# Reshaping a minibinder against 4-oxalocrotonate tautomerase

A proline at the amino end of the chain is the signature catalytic residue of 4-oxalocrotonate tautomerase. In this target, from Pseudomonadota, it sits at one end of a site formed by a β-strand, an adjacent helix and a cluster of nonpolar side chains.

Target sequence: MPLVTIDVIKDVFTPEEKRRLITNVTEALIEVEGEALRQVTWVRIKEVEQGDWGIGGQLLRAADVQALAGNVPA

Starting binder, 83 residues: SGALVEAVYAAVRAALPDYSEDERRDRARRDAEIAEKIAAIVAELPGGRPVVVEIEFPEDEGVVTIRIDGPDTITVSARRLPR

Predicted complex (target, then binder):
Amino acid sequence: MPLVTIDVIKDVFTPEEKRRLITNVTEALIEVEGEALRQVTWVRIKEVEQGDWGIGGQLLRAADVQALAGNVPA
Amino acid sequence: SGALVEAVYAAVRAALPDYSEDERRDRARRDAEIAEKIAAIVAELPGGRPVVVEIEFPEDEGVVTIRIDGPDTITVSARRLPR
Repeated sequence: MPLVTIDVIKDVFTPEEKRRLITNVTEALIEVEGEALRQVTWVRIKEVEQGDWGIGGQLLRAADVQALAGNVPA
Repeated sequence: SGALVEAVYAAVRAALPDYSEDERRDRARRDAEIAEKIAAIVAELPGGRPVVVEIEFPEDEGVVTIRIDGPDTITVSARRLPR
């Protein structure tokens, strides 16, 4: 019975994108593990508050992530 | 991926010493396939980095962690499921 937890920085993904993550990750798991496991495969999104995710001691917020992707000036 | 499979195998071998080599290889191949599919899903989402995916396999007593820092920056680790 697989349990999947997906950690993301809050507000980086839209609600629609979070639903796509849950749906598509579920499909990927059952494609490999078999359709019989669909009803026992769990996928949860865990949002990490902005400023609570550090990389090299730098505390990331959604704007910082978007600046790395080139979507928003830093 | 053969490189991803080898990385997953190394992580599984270190984390699950009680398993036979055949069992470790089978789990590594399955886990690597799952990791590749999940990484592709995340890569298609704009601005979706960093992302960490943790997969608990209770029947295998294993946990696989996929850290995605970029399209070519994917790290896989394994550990034993805590009681």

The binder's first strand pairs with the target's, with backbone hydrogen bonds from binder V52, E54 and E56 to target D7, T5 and L3. Its second helix lies along the target helix, and the loop between helix and strand reaches target F13 and W53.

All structures and shifts in binding described here are computed, not measured. Each round alters the parent, the best design so far.

## Round 1: I38→R

Binder I38, in the second helix, rests on target V25. There is reason to expect that I38→R makes binding much weaker. No reliable pose emerges, probably because a long, charged side chain is costly to bury against valine.

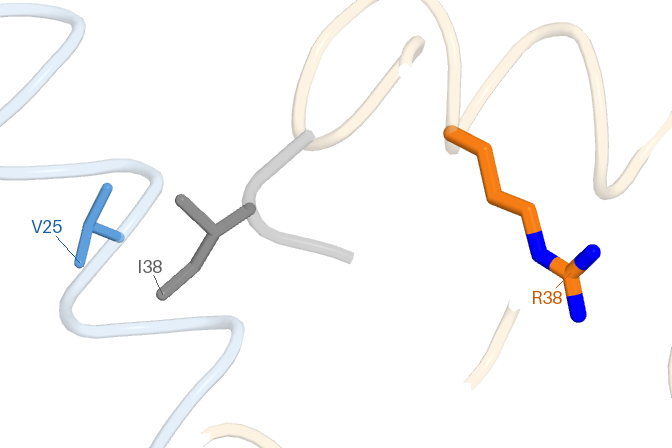
I38→R overlaid on the parent's pose near target V25, with the old side chain gray, the new one orange and target residues blue. Throughout, dashed lines are the polar contacts of just the one model drawn; the discussion ignores those that don't recur across predictions.

## Round 2: I55→S

Binder I55, in the pairing strand, touches target V4. Predicted binding after I55→S is far worse than the parent's. The variant cannot be placed with confidence, suggesting that the strand needs nonpolar bulk here as well as its backbone hydrogen bonds.

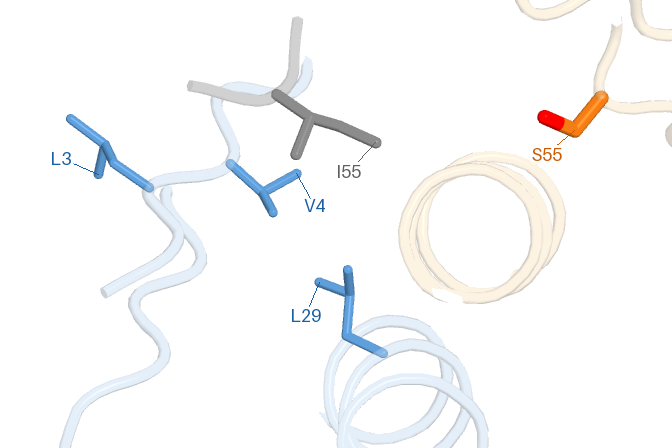
I55→S overlaid on the parent's pose, with target L3, V4 and L29.

## Round 3: K37→Y

Binder K37 lies against A28 and V32 of the target helix and forms a salt bridge with its E31. Introducing K37→Y leaves predicted affinity about unchanged. The tyrosine meets target P2, L29 and V32 and hydrogen-bonds to target E33, plausibly repaying the lost bridge. The parent keeps lysine.

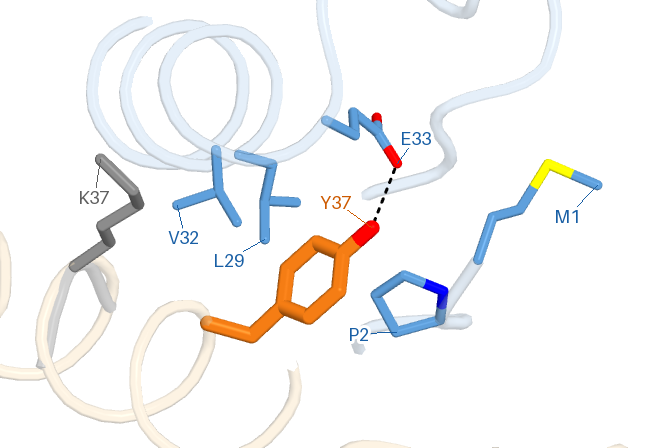
K37→Y with the parent overlaid on the new pose, near target P2, L29, V32 and E33.

## Round 4: I41→L + R49→L + E56→D + E59→M

Binder I41 touches target N24 and V25, and binder E56 pairs with target L3; the binder's R49 and E59 only graze target V65 and M1. In predicted binding, the set is a step backward. L41 keeps its partners and D56 its backbone bond, but D56 loses its packing, and L49 and M59 find no lasting contact. Small losses may be adding up.

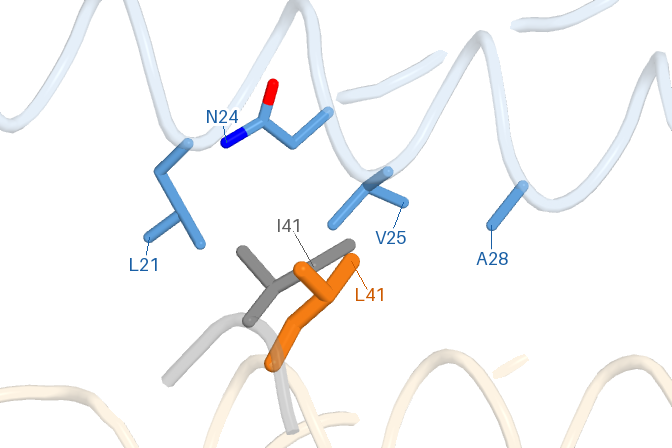
I41→L beside target L21, N24, V25 and A28.

## Round 5: P50→I

Binder P50, in the loop before the strand, sits among target I9, W53, I55 and L60. P50→I improves predicted binding, and the variant becomes the parent. Isoleucine retains target W53 and I55 and trades the other two for V65 and L68. Its branched side chain likely reaches this nonpolar helix better than proline's compact ring.

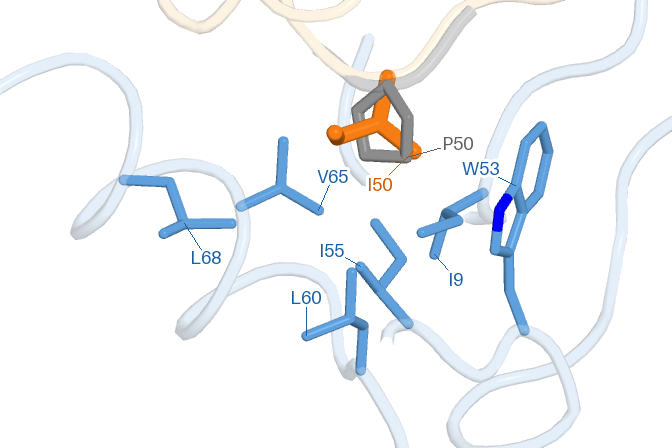
P50→I among target I9, W53, I55, L60, V65 and L68.

## Round 6: R30→Y + R49→L + I50→W + F57→N

Binder R30 touches target V32 and forms a salt bridge with target E33. The binder's R49 meets target A69, its I50 the nonpolar cluster, and its F57 target P2 and E33. Where these changes are made, predicted affinity slips. Y30 substitutes a hydrogen bond for the bridge, W50 loses target W53, and N57 merely brushes target M1. Any of these could contribute.

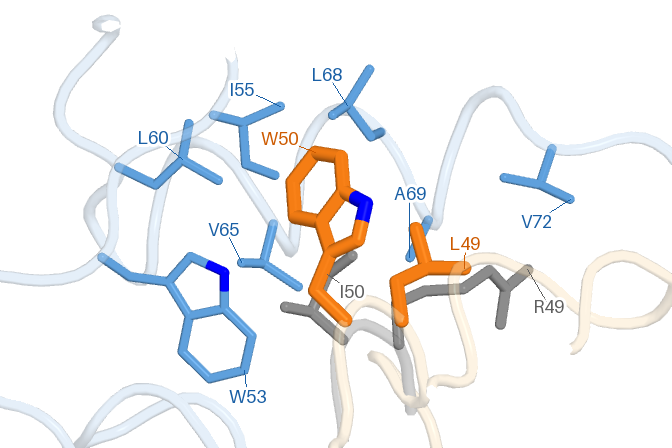
I50→W + R49→L near target W53, I55, L60, V65, L68 and A69.

## Round 7: E33→L + I41→L + R49→A + E56→D

Binder E33 and I41 face the target helix at V32, N24 and V25, while binder R49 and E56 meet target A69 and L3. The set is expected to make binding neither stronger nor weaker, and is not kept. All four replacements hold the same partners. I41→L and E56→D thus look tolerable here, though round 4 tested them in another parent.

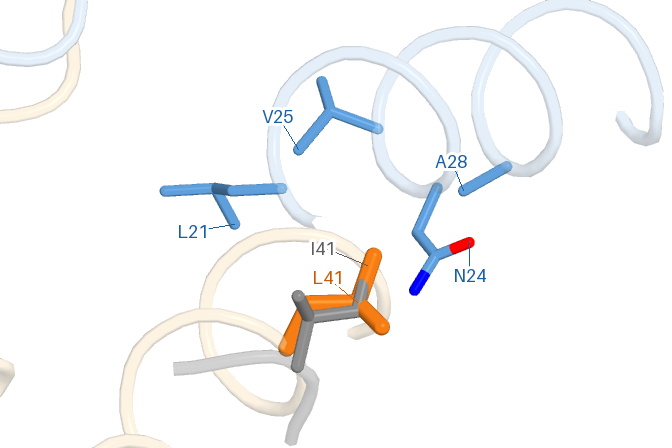
I41→L facing target L21, N24, V25 and A28.

## Round 8: I34→T

In the binder helix, I34 leans on target V32 and E33. Modelled binding after I34→T is on par with the parent's, so isoleucine stays. Threonine touches target L29 and hydrogen-bonds to target E33, which may offset its smaller nonpolar surface.

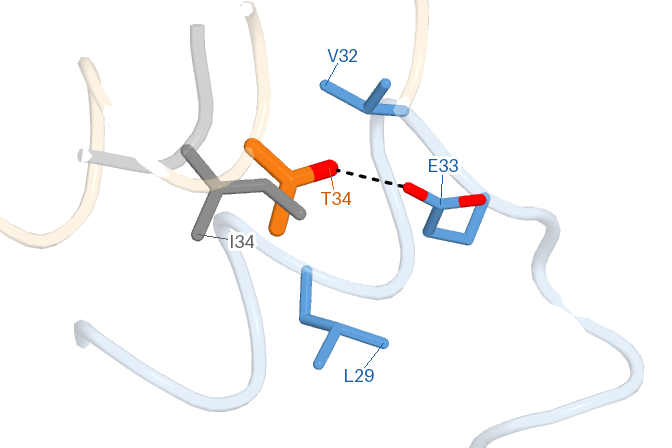
I34→T beside target L29, V32 and E33.

## Round 9: R49→A + I50→L + V51→N + V52→Q

Binder R49 and I50 meet target A69 and the cluster; binder V51 touches target V8 and F13, and its neighbor V52 touches target W53. Introducing the four changes decreases predicted affinity. A49 and L50 stay in contact, but N51 only skims the surface, and Q52 keeps just its backbone bond. Replacing two valines with polar amides is a plausible cause.

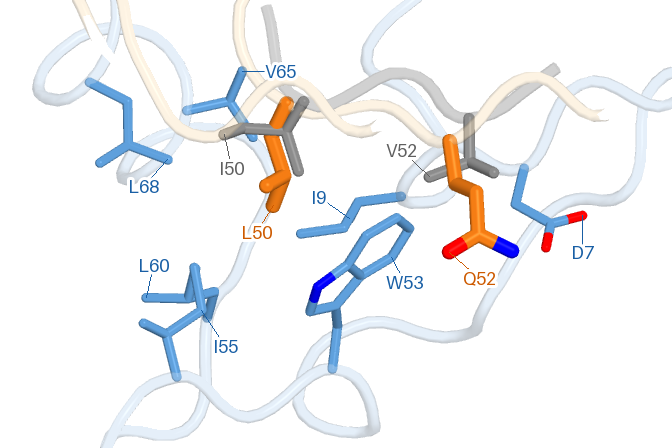
I50→L + V52→Q near target D7, I9, W53, I55 and V65.

## Round 10: D31→F

D31, in the binder helix, lies near the like charge of target E33. In computed binding, D31→F is neither a gain nor a loss, and is not adopted. Phenylalanine finds no stable partner, and binder R27 loses its salt bridge to target E33, perhaps cancelling any relief from repulsion.

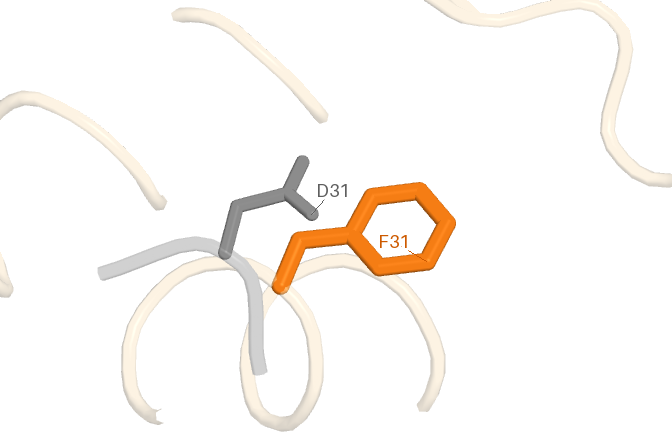
D31→F, with no target residue near enough to draw.

## Round 11: I38→Y + I50→M + V52→Y + I55→F

Binder I38 and I55 cover target V25, V4 and L29, while binder I50 and V52 share target W53. The combination greatly weakens predicted binding. With no trustworthy pose, contacts cannot explain the result, though three added rings may overcrowd a closely fitted surface.

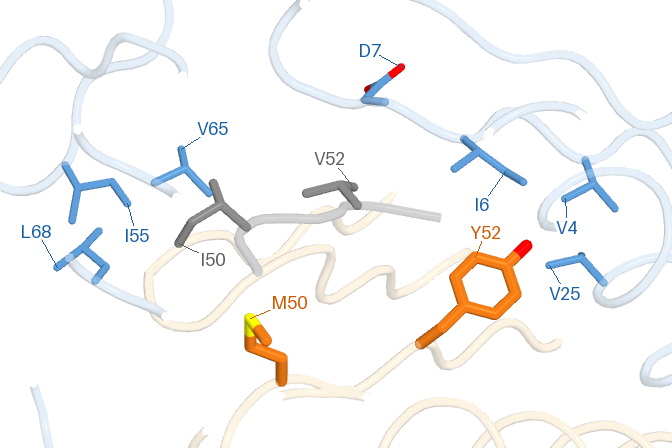
I50→M + V52→Y overlaid on the parent's pose, with target V4, I6, D7, V25, I55, V65 and L68.

## Round 12: I41→A + P46→L + E54→I + E59→F

Binder I41 covers target N24 and V25, and binder E54 pairs with target T5; the binder's P46 and E59 make little or no contact. With these changes, predicted affinity falls steeply. The pose shifts: I54 now pairs with target D7, A41 loses target V25, L46 meets target F13, and F59 stays free. The slipped strand pairing probably costs more than the new contacts return.

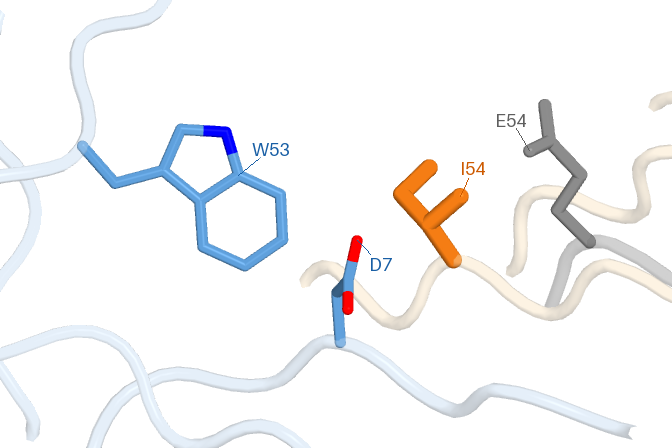
E54→I with the parent overlaid on the new pose, beside target D7 and W53.

## Round 13: R30→K + E33→D + P46→D + R49→Y

Binder R30 and E33 flank target V32, with R30 also bridging to target E33. In the binder loop, P46 makes glancing contacts and R49 meets target A69. There is reason to expect about equal binding, and the parent stands. K30 loses the bridge, but the packing partners persist. D46 gains backbone hydrogen bonds to target E17 and N71, possibly offset by the like charge of E17.

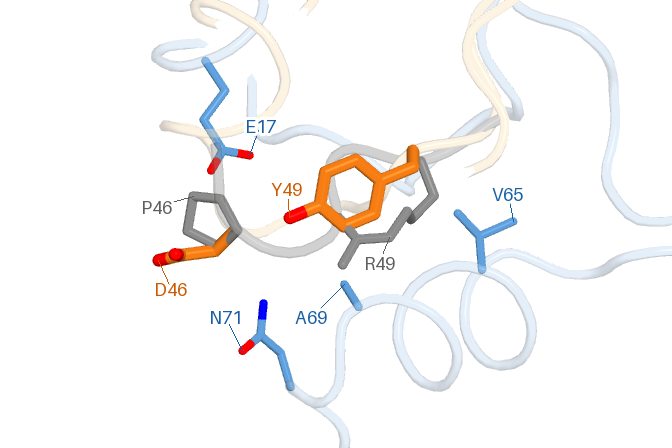
P46→D + R49→Y near target E17, V65, A69 and N71.

## Round 14: R27→Q + E33→F + I50→Y + E59→D

Binder R27 forms a salt bridge with target E33; the binder's own E33 touches target V32, its I50 fills the cluster, and its E59 is free. Predicted binding after these changes is far worse than the parent's. The bridge disappears, and Y50 keeps target V65 and L68 but loses W53 and I55. As in round 6, a large ring may fit the cluster poorly.

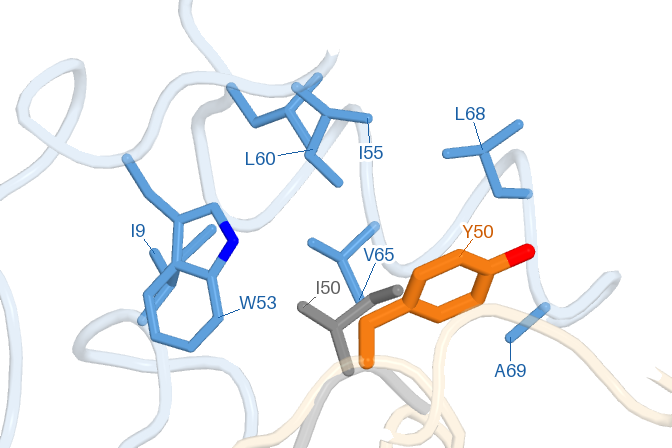
I50→Y among target I9, W53, I55, L60, V65 and L68.

## Round 15: E33→R + R49→E + P58→F + D72→N

Binder E33, R49 and P58 touch target V32, A69 and M1 respectively; binder D72, in a loop, has no steady partner. Introducing the set increases predicted affinity, and all four changes enter the parent.

F58 makes a backbone hydrogen bond with target M1 and lies against target L3. Proline has no amide hydrogen to donate, so replacing it plausibly extends the strand pairing. R33 still touches target V32 and may suit the acidic residues on either side, while E49 and N72 make little or no contact. No change is tested alone, so the credit remains shared.

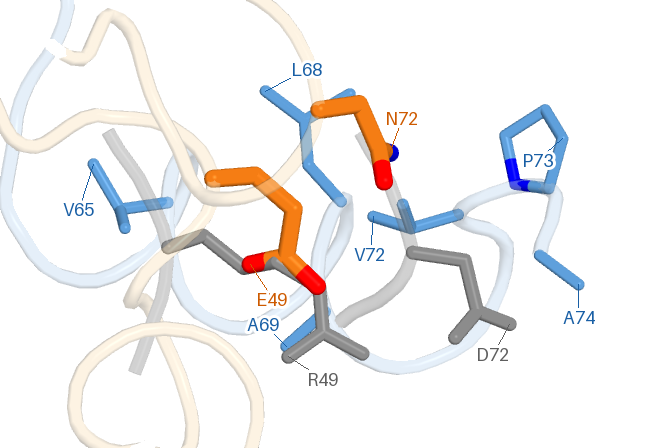
R49→E + D72→N with target V65, L68, A69, V72, P73 and A74.

## Round 16: L16→N

Binder L16 lies in a loop with no lasting target contact. In predicted binding, L16→N neither gains nor loses, and leucine stays. Asparagine is equally unengaged, which likely explains the result.

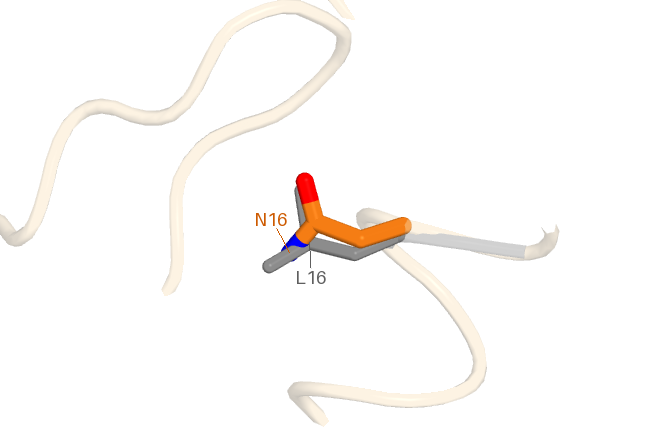
L16→N, with no target residue within drawing distance.

## Round 17: D31→K + R33→F + I34→Y + E54→D

Binder D31, R33 and I34 face the target helix around L29, V32 and E33, and binder E54 pairs with target T5. The changes sharply weaken modelled binding. K31 has no partner, F33 adds target E31, Y34 loses target E33, and D54 keeps its backbone bond. Farther away, binder I50 loses target I9 and L60. The rings may unsettle the helix packing, but the contacts do not fully explain so large a drop.

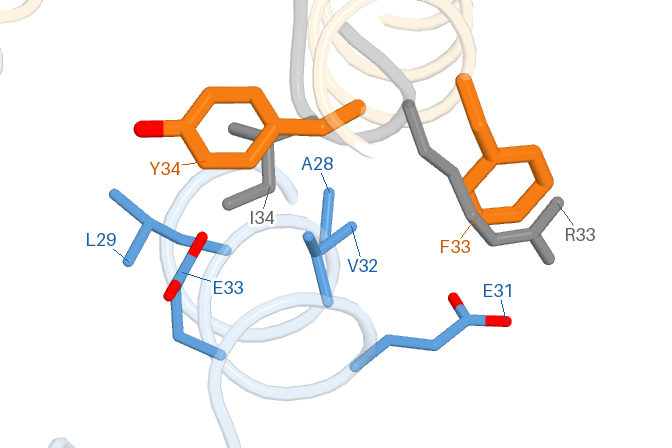
I34→Y + R33→F against target A28, L29, E31, V32 and E33.

## Round 18: I50→V + V52→Q + E54→R + E56→N

Binder I50 now touches target I9, W53, L60, V65 and L68, and the other three residues pair with the target strand. Where these changes are made, expected affinity slips. The backbone bonds survive, but V50 no longer reaches target I9 or L68. R54 gains a salt bridge with target D7 while approaching the like charge of target K46. Thinner packing and repulsion may outweigh that bridge.

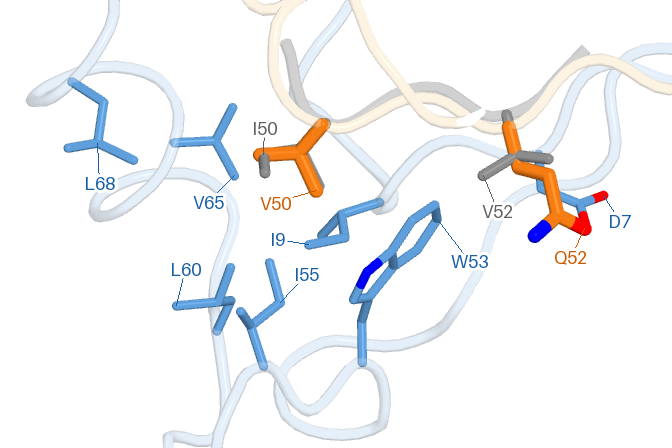
I50→V + V52→Q near target D7, I9, W53, L60, V65 and L68.

## Round 19: I34→F + L45→W + F57→Y + N72→I

Binder I34 meets target L29, V32 and E33. The binder's L45 touches target F13 and L21, its F57 touches target P2, and its N72 is free. There is reason to expect much weaker binding from this set. F34 trades target E33 for A28, W45 adds target E17 and R20, Y57 leaves target P2, and I72 stays free. The extra bulk may spoil the fit despite the added contacts.

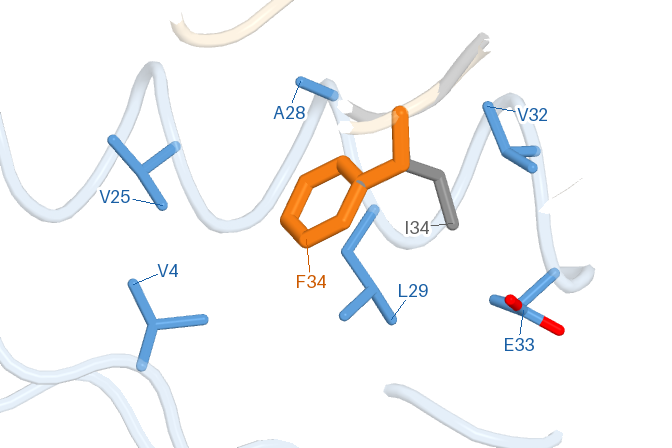
I34→F among target V4, V25, A28, L29, V32 and E33.

## The resulting design

The best design comes from round 15 and carries E33→R + R49→E + P50→I + P58→F + D72→N. It is predicted to bind far better than the start, with a confidently modelled interface.

Final sequence: SGALVEAVYAAVRAALPDYSEDERRDRARRDARIAEKIAAIVAELPGGEIVVVEIEFFEDEGVVTIRIDGPNTITVSARRLPR

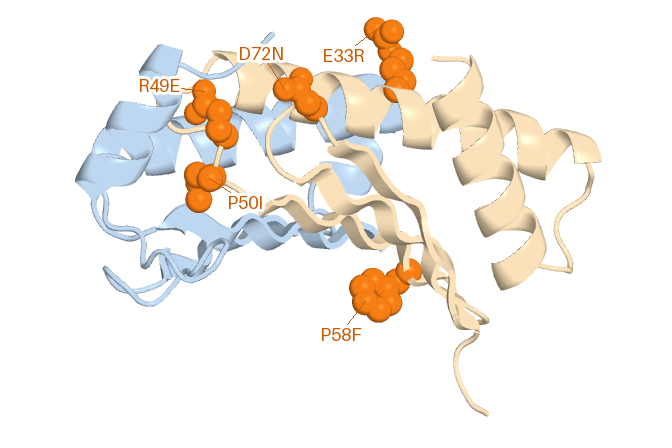
The final complex, with the target pale blue, the binder pale orange and side chains that differ from the start as orange spheres.

## What this target wants

The predictions favor a binder strand paired with target D7, T5, L3 and M1 through the backbone of positions 52, 54, 56 and 58. A residue with a free amide hydrogen, here phenylalanine, appears to suit position 58.

They also favor medium-sized aliphatic side chains beside that strand. The clearest evidence is for binder I38 against target V25, binder I55 against target V4, and binder I50 in the cluster around target W53. Binder I41, L45, V51 and V53 extend this nonpolar face, and binder F57 covers the target's signature proline. The rim is more permissive: binder positions 31, 33, 37 and 49 accept quite different side chains, and 34 accepts threonine.

The predictions disfavor arginine at binder position 38 and serine at 55. On the less certain evidence of combined changes, they also disfavor aromatic rings at 34, 38, 50 and 55, polar amides at 51 and 52, and changes that shift the strand pairing.